# Exploring a nanobody against a bacterial nucleotidyltransferase

The target is a bacterial nucleotidyltransferase: MTPDDDVPDLTAFESALSRLTDALAQSKSEWVRDASIQRFEFTIELAWKAVARFARREGIECVSPRQAFRAAFKLGWIEDDDVWLAMVEDRNFTSHTYNEGLAEQLYARLPRYQEAQSQLLERLRQLW

The starting nanobody, numbered sequentially along its chain, is: QVKLEESGGGLVQAGGSLRLSCAASGRTFSLFLMGWFRQTPGKERELVAAIHWRDGRTHYADSVKGRFTISRDNAKSTVYLQMNSLKPEDTAVYYCAAVLPYSEDDYWGPGTQVTVSS

Structure prediction before any mutation:
Amino acid sequence: MTPDDDVPDLTAFESALSRLTDALAQSKSEWVRDASIQRFEFTIELAWKAVARFARREGIECVSPRQAFRAAFKLGWIEDDDVWLAMVEDRNFTSHTYNEGLAEQLYARLPRYQEAQSQLLERLRQLW
Amino acid sequence: QVKLEESGGGLVQAGGSLRLSCAASGRTFSLFLMGWFRQTPGKERELVAAIHWRDGRTHYADSVKGRFTISRDNAKSTVYLQMNSLKPEDTAVYYCAAVLPYSEDDYWGPGTQVTVSS
């Protein structure tokens, strides 16, 4: 048993991302679209909290998703700051509306978002 | 954290009507989306109708538009499927399903059989 067992647990983020990946592999329907958006919102919540825990080990305190992903960019954990800030914006707007057009636009972006989150998960695993 | 239980299935003659109910229990104040799927042996499960919990927006499969109506009673945490002008092709096991916000998975009931005889 190693003495340093406070390494942030990525299990929740990994599980949520796996479920999003599975949802995006299904044939499109209004149900799959709307369910996938809920899975995406969950992945972003878990992603930024995981980043915040890793950033704290580097002496950086993050209290919002934007702070967390900007820190991840400066620390070299993510390559494309703009994609991650777009994810944060998309997560925020879906909580305010059940607009079919916005849901379709977000759904179309989810594969790119899933890919970016997979890369982040891989990067975080390598840090410890 | 949501349990779903369907009722109202049974045998009905073609042209008849049935009303399915799905009662949700548990963390029902968090419901986001509920709906009905159906499945016949040897085929994939298909969406029949869905309703967004807060604003009541609905979606229907083309095969049931004009014949089926989904509705909700938020106070009872229950959704209904009114099925009119039933056809033998509507014969299936009908499943209630739900999505919660920030959900990892869908929730499913055990299903109820609907049989439409000619």
């Amino acid at each position: 048993m190693t003495p340093d067992d406070d390494v942030p647990d990525l299990t929740a983020f990994e599980s949520a991302l796996s479920r999003l990946t599975d949802a995006l592999a299904q044939s499109k329907s209004e149900w799959v679209r709307d369910a996938s958006i809920q899975r995406f919102e969950f992945t972003i919540e878990l992603a930024w909290k995981a980043v915040a825990r890793f950033a704290r080990r580097e002496g950086i305190e993050c209290v919002s998703p934007r702070q967390a992903f900007r820190a991840a960019f400066k620390l070299g954990w993510i390559e494309d700051d703009d994609v991650w800030l777009a994810m944060v914006e998309d997560r925020n707007f879906t909580s305010h509306t059940y607009n079919e057009g916005l849901a379709e636009q977000l759904y179309a972006r989810l594969p790119r978002y899933q890919e970016a989150q997979s890369q982040l998960l891989e990067r975080l695993r390598q840090l410890w | 954290q949501v349990k779903l239980e369907e009722s109202g299935g049974g045998l009905v003659q073609a042209g008849g009507s049935l009303r399915l109910s799905c009662a949700a229990s548990g963390r029902t104040f968090s419901l986001f989306l509920m709906g009905w799927f159906r499945q016949t042996p040897g085929k994939e499960r298909e969406l029949v109708a869905a309703i967004h919990w807060r604003d009541g927006r609905t979606h229907y499969a083309d095969s049931v538009k004009g014949r089926f109506t989904i509705s909700r009673d938020n106070a009872k945490s229950t959704v209904y499927l009114q099925m009119n002008s039933l056809k033998p092709e509507d014969t299936a096991v009908y499943y209630c399903a739900a999505v919660l916000p920030y959900s990892e998975d869908d929730y499913w009931g055990p299903g109820t059989q609907v049989t439409v005889s000619s």

All structures and binding outcomes here come from computed models of the complex, not from measurements.

## Trial 1: L100Y

Is the nanobody predicted to bind better with L100Y? No, worse. This CDR3 leucine only grazes target Q38, and tyrosine does little more than brush Q38 and R39. The pose shifts, adding some packing but costing a salt bridge to target E100 and hydrogen bonds to target R91 and S15. The starting design remains the incumbent, the best so far.

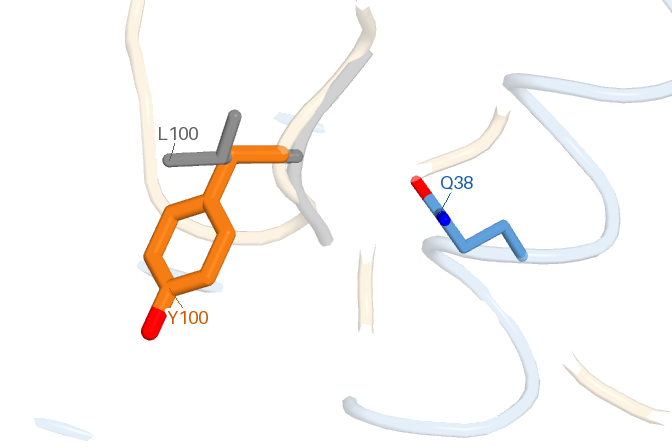
L100Y near target Q38, with the old binder laid onto the new pose, the old side chain gray, the new one orange and the target blue. Here and below, any dashes link polar atoms that lie close in one sampled model; the description keeps to bonds found in a majority of the models.

## Trial 2: G35D

Suppose G35D were present: would the modelled binder be poorer? Yes, far poorer. This CDR1 glycine sits at the edge of contact with target W31, and with aspartate the nanobody cannot be placed reliably. There may be no room for a side chain.

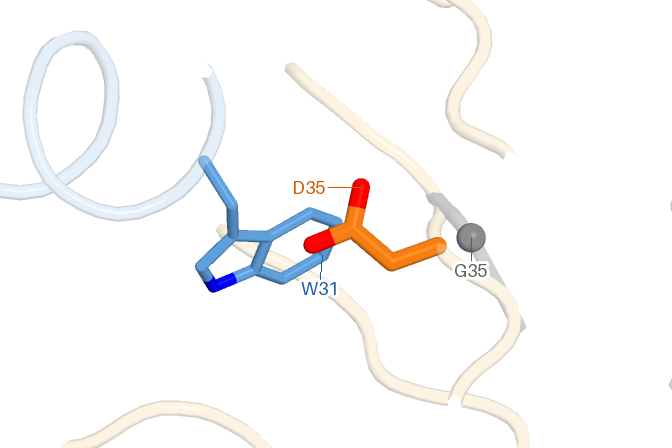
G35D near target W31, with the variant laid onto the earlier pose.

## Trial 3: R54S

Is the R54S variant predicted to be the better binder? No, it is comparable, so the incumbent stays. Neither residue holds a consistent target contact from this CDR2 position. Elsewhere, binder F32 gains packing against target T94, while binder Y102 loses its hydrogen bond to target R91.

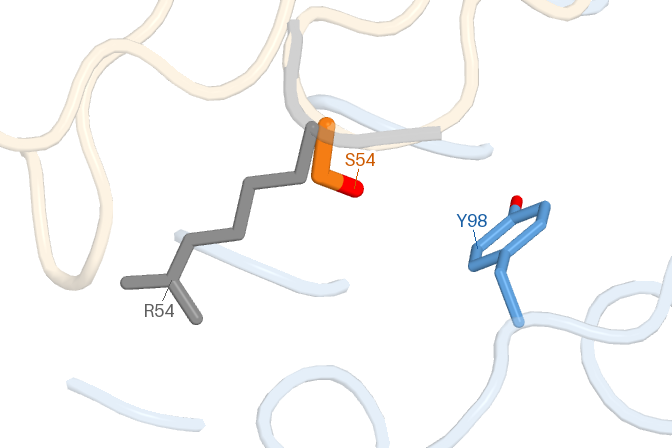
R54S with target Y98.

## Trial 4: A97G

Is it fair to say that A97G outperforms the incumbent? No, it is predicted to underperform. The alanine at the base of CDR3 rests against target W31, and glycine leaves the pose uncertain. Losing the methyl group may remove useful packing or loosen the backbone.

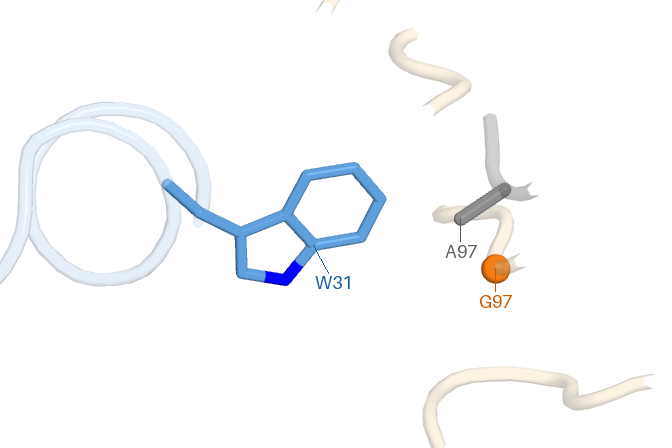
A97G with target W31.

## Trial 5: F32Y

Is predicted binding better, worse or the same with F32Y? Worse. The CDR1 phenylalanine lies against target Q38, whereas the tyrosine variant has no dependable pose. The added hydroxyl may be hard to accommodate, though the contacts do not show why.

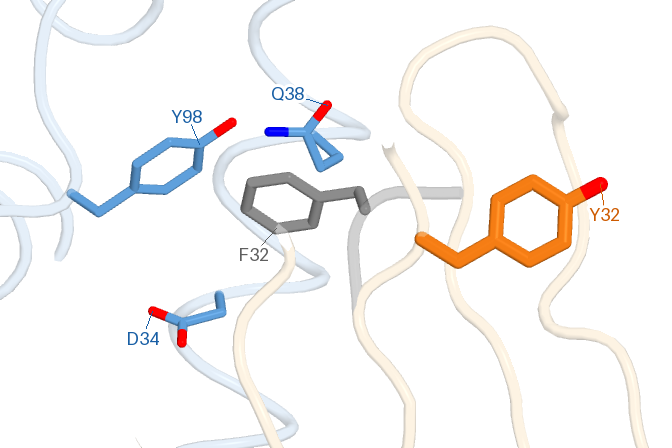
F32Y among target D34, Q38 and Y98, with the variant laid onto the earlier pose.

## Trial 6: L33F

Is there any binding benefit from L33F? None: it is a large predicted liability. This CDR1 leucine packs against target W31, and with phenylalanine no convincing complex emerges. The bigger, rigid ring probably crowds the tryptophan.

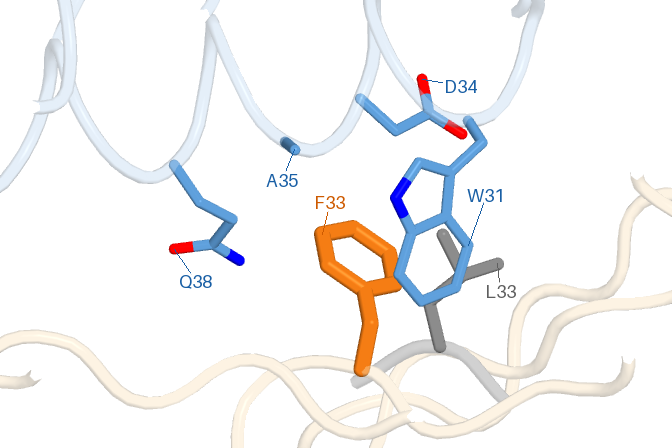
L33F with target W31, D34, A35 and Q38.

## Trial 7: R57Y

Does the nanobody bind better in the models with R57Y? Yes, better. The CDR2 arginine packs against target Y98 and forms a salt bridge with target E100, but sits near the positive charge of target R33. Tyrosine packs against both Y98 and E100 and hydrogen-bonds to E100, plausibly keeping the useful partners without the repulsion.

Binder F32 also gains packing against target D34 and T94, and binder R54 bonds to the backbone of target H96, although the bond to target R91 goes. R57Y joins the incumbent.

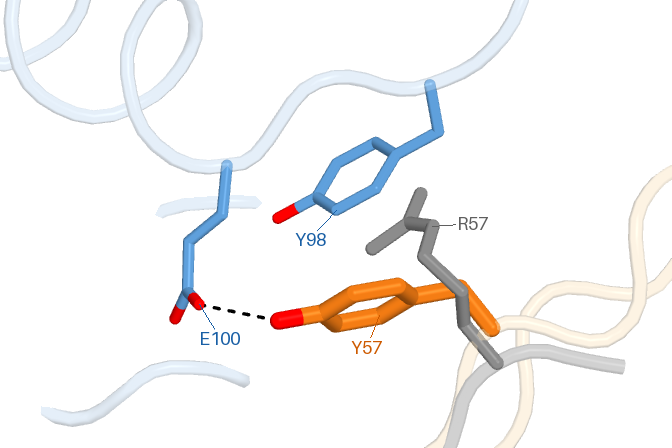
R57Y with target Y98 and E100.

## Trial 8: Y102S

Would Y102S make the incumbent a poorer binder? No, it is predicted to be about as good. The CDR3 tyrosine packs against target F42 and has a backbone hydrogen bond to target Q38. Serine keeps only the packing, which suggests that the aromatic ring adds little. With no gain, Y102 stays.

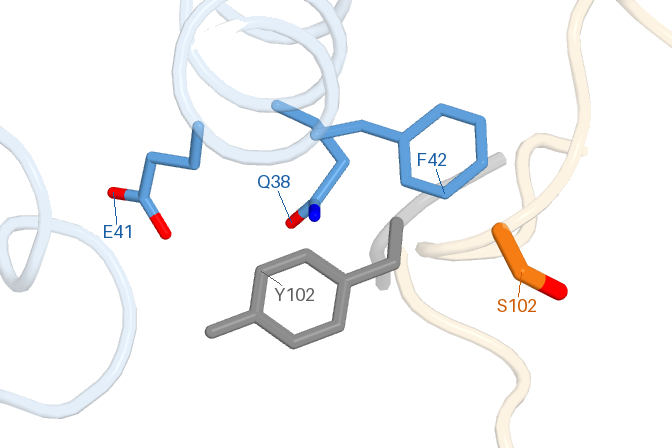
Y102S with target Q38, E41 and F42.

## Trial 9: E104P

Is E104P expected to give the better binder? No, a comparable one, and it is not adopted. Proline gives up this CDR3 glutamate's hydrogen bond and packing with target S15. It still packs against target R19 and F42 and keeps the backbone hydrogen bond to target R39, so the acidic group appears dispensable.

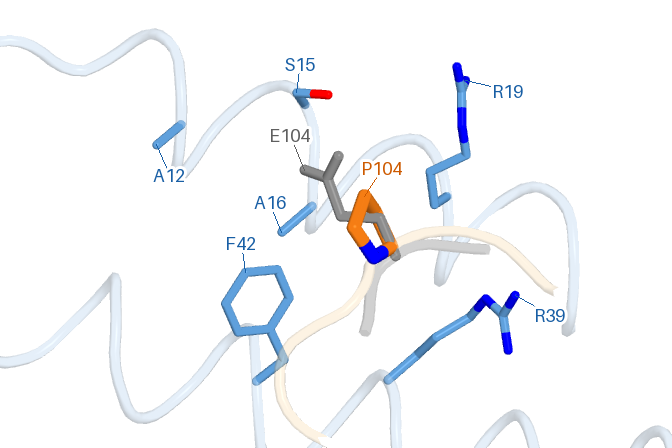
E104P with target A12, S15, A16, R19, R39 and F42.

## Trial 10: Y57D

Can we say that Y57D outperforms the incumbent? No, it is predicted to fall far short. Tyrosine's contacts with target Y98 and E100 dwindle to a glancing touch on Y98. Neighboring binder residues R54 and D55 also lose their hydrogen bonds to the target backbone. Aspartate is probably too short to pack here, and target E100 may repel its charge.

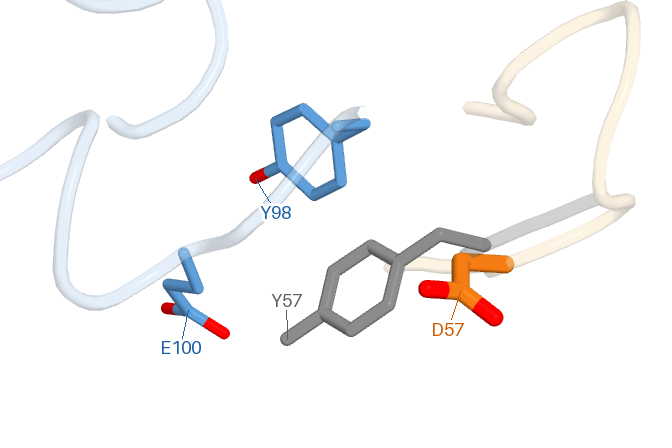
Y57D with target Y98 and E100.

## Trial 11: A97L

Does A97L leave computed binding better, worse or unchanged? Far worse. Alanine's contact with target W31 gives way to a complex with no reliable arrangement. Since glycine also loses, the space seems suited to about one methyl group.

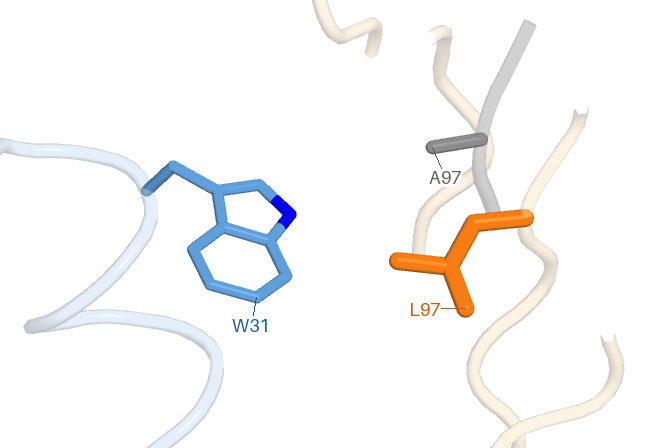
A97L with target W31.

## Trial 12: P101R

Does P101R bring any binding benefit? Yes, a predicted benefit. The CDR3 proline hardly reaches target Q38, while arginine hydrogen-bonds to both the backbone and side chain of target T94. Binder L100 and S103 also gain backbone hydrogen bonds to Q38. Longer reach and release from proline's backbone constraint may both help. P101R is carried forward alongside R57Y.

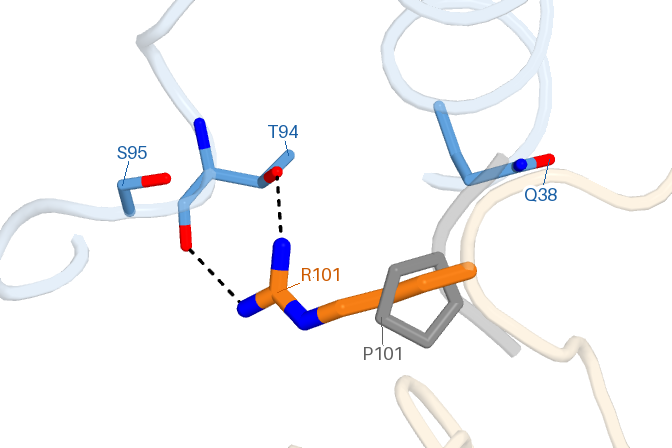
P101R with target Q38, T94 and S95.

## Trial 13: Y102R

Is binding predicted to improve with Y102R? Yes, it is. In the incumbent, this tyrosine only packs against target F42. Arginine retains that contact and adds a backbone hydrogen bond to target Q38 and a salt bridge with target E45. These gains apparently outweigh the like charge of nearby target K49, and Y102R joins the incumbent.

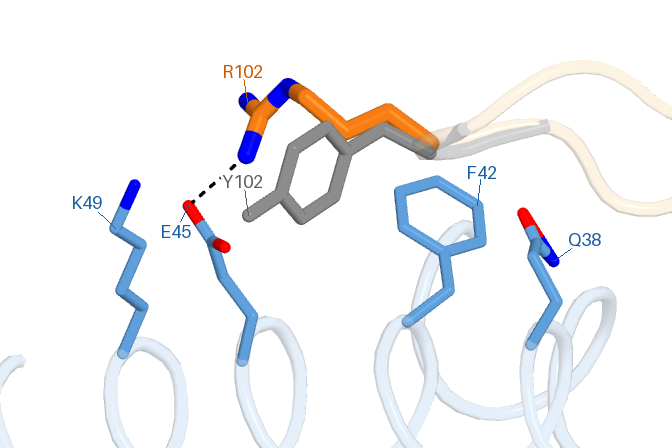
Y102R with target Q38, F42, E45 and K49.

## Trial 14: L33N

Suppose the incumbent carried L33N: would it be a poorer binder? Yes, it is predicted to be much poorer. With asparagine replacing the leucine against target W31, the models settle on no trustworthy pose. The two residues are similar in size, which points to a need for a nonpolar surface.

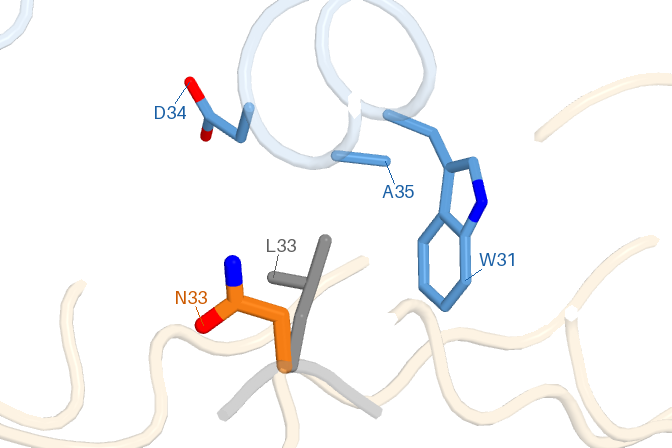
L33N near target W31, D34 and A35, with the variant laid onto the earlier pose.

## Trial 15: L33I

Is the L33I variant predicted to be the better binder? No, it is worse. Isoleucine keeps leucine's contact with target W31 and adds one with target D34. Elsewhere, gains include a salt bridge from binder R102 to target E41, while binder H59 and E104 lose packing against target Y98 and S15, respectively. These mixed changes do not clearly explain the result, though branching nearer the backbone may fit less well.

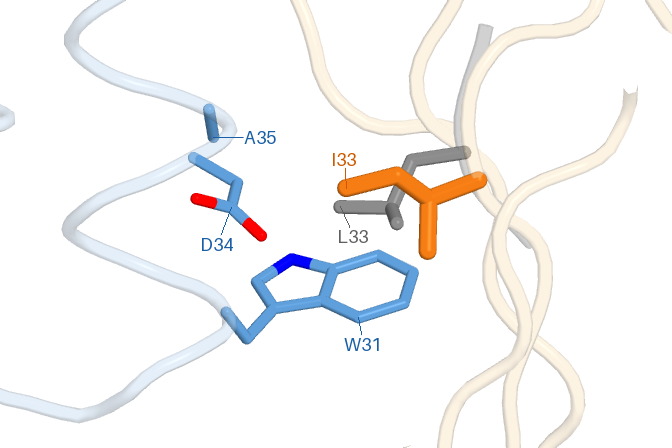
L33I with target W31, D34 and A35.

## Trial 16: G35N

Is it accurate to say that G35N outperforms the incumbent? No, its predicted binding is far worse. Glycine just skirts target W31, and asparagine, like aspartate, leaves the pose unresolved. Because asparagine is neutral, charge alone is an unlikely explanation. Bulk or buried polarity would fit both results.

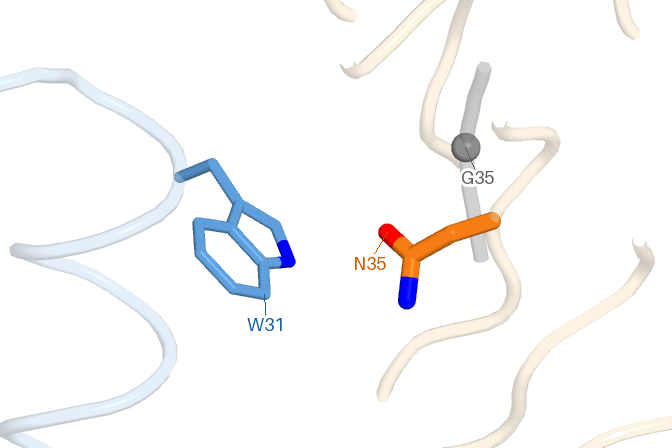
G35N with target W31.

## Trial 17: R102K

Is R102K better, worse or the same for predicted binding? About the same, so R102 stays. Lysine preserves the backbone hydrogen bond to target Q38, the packing against F42 and the salt bridge with E45. It avoids the close approach to target K49, without evident benefit. Either long, positive side chain seems to serve.

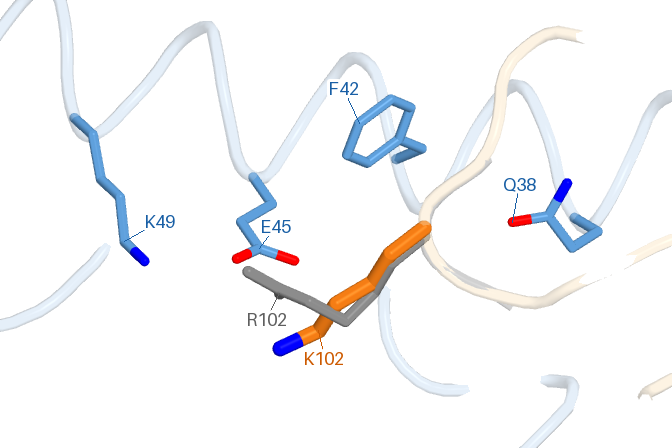
R102K with target Q38, F42, E45 and K49.

## The design with R57Y, P101R and Y102R

The best design carries these three replacements, has a confidently modelled interface and is predicted to bind far better than the start.

Its sequence is: QVKLEESGGGLVQAGGSLRLSCAASGRTFSLFLMGWFRQTPGKERELVAAIHWRDGYTHYADSVKGRFTISRDNAKSTVYLQMNSLKPEDTAVYYCAAVLRRSEDDYWGPGTQVTVSS

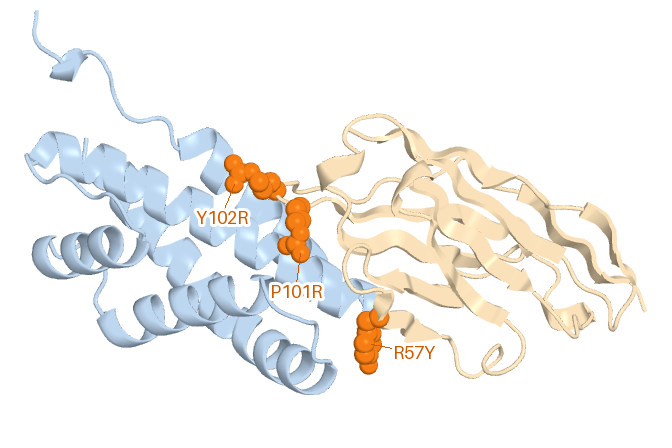
The final complex, with the target pale blue, the binder pale orange and the side chains of R57Y, P101R and Y102R as orange spheres.

## What this target wants from a binder

The predictions favor a closely fitted, nonpolar pocket for target W31, built from binder L33, F37, L47, A50, A97 and V99, with D106 adding a hydrogen bond. They prefer leucine at 33, glycine at 35 and alanine at 97, where every replacement tried loses. Nearby, phenylalanine at 32 fares better than tyrosine.

The predicted gains lie outside this pocket. Binder position 57 favors a neutral aromatic that packs against target Y98 and hydrogen-bonds to E100. Position 101 favors arginine over proline, although its bonds to target T94 do not persist in the final model. Position 102 favors arginine or lysine, lying against target F42 and reaching E45. Binder D105 and D106 pair with target R19 and R39, but their importance is untested, while serine at 54 and proline at 104 are tolerated.

The models argue against changing size, branching or polarity at the tested positions around target W31, and against giving the binder tyrosine at 100 or a short, acidic residue at 57.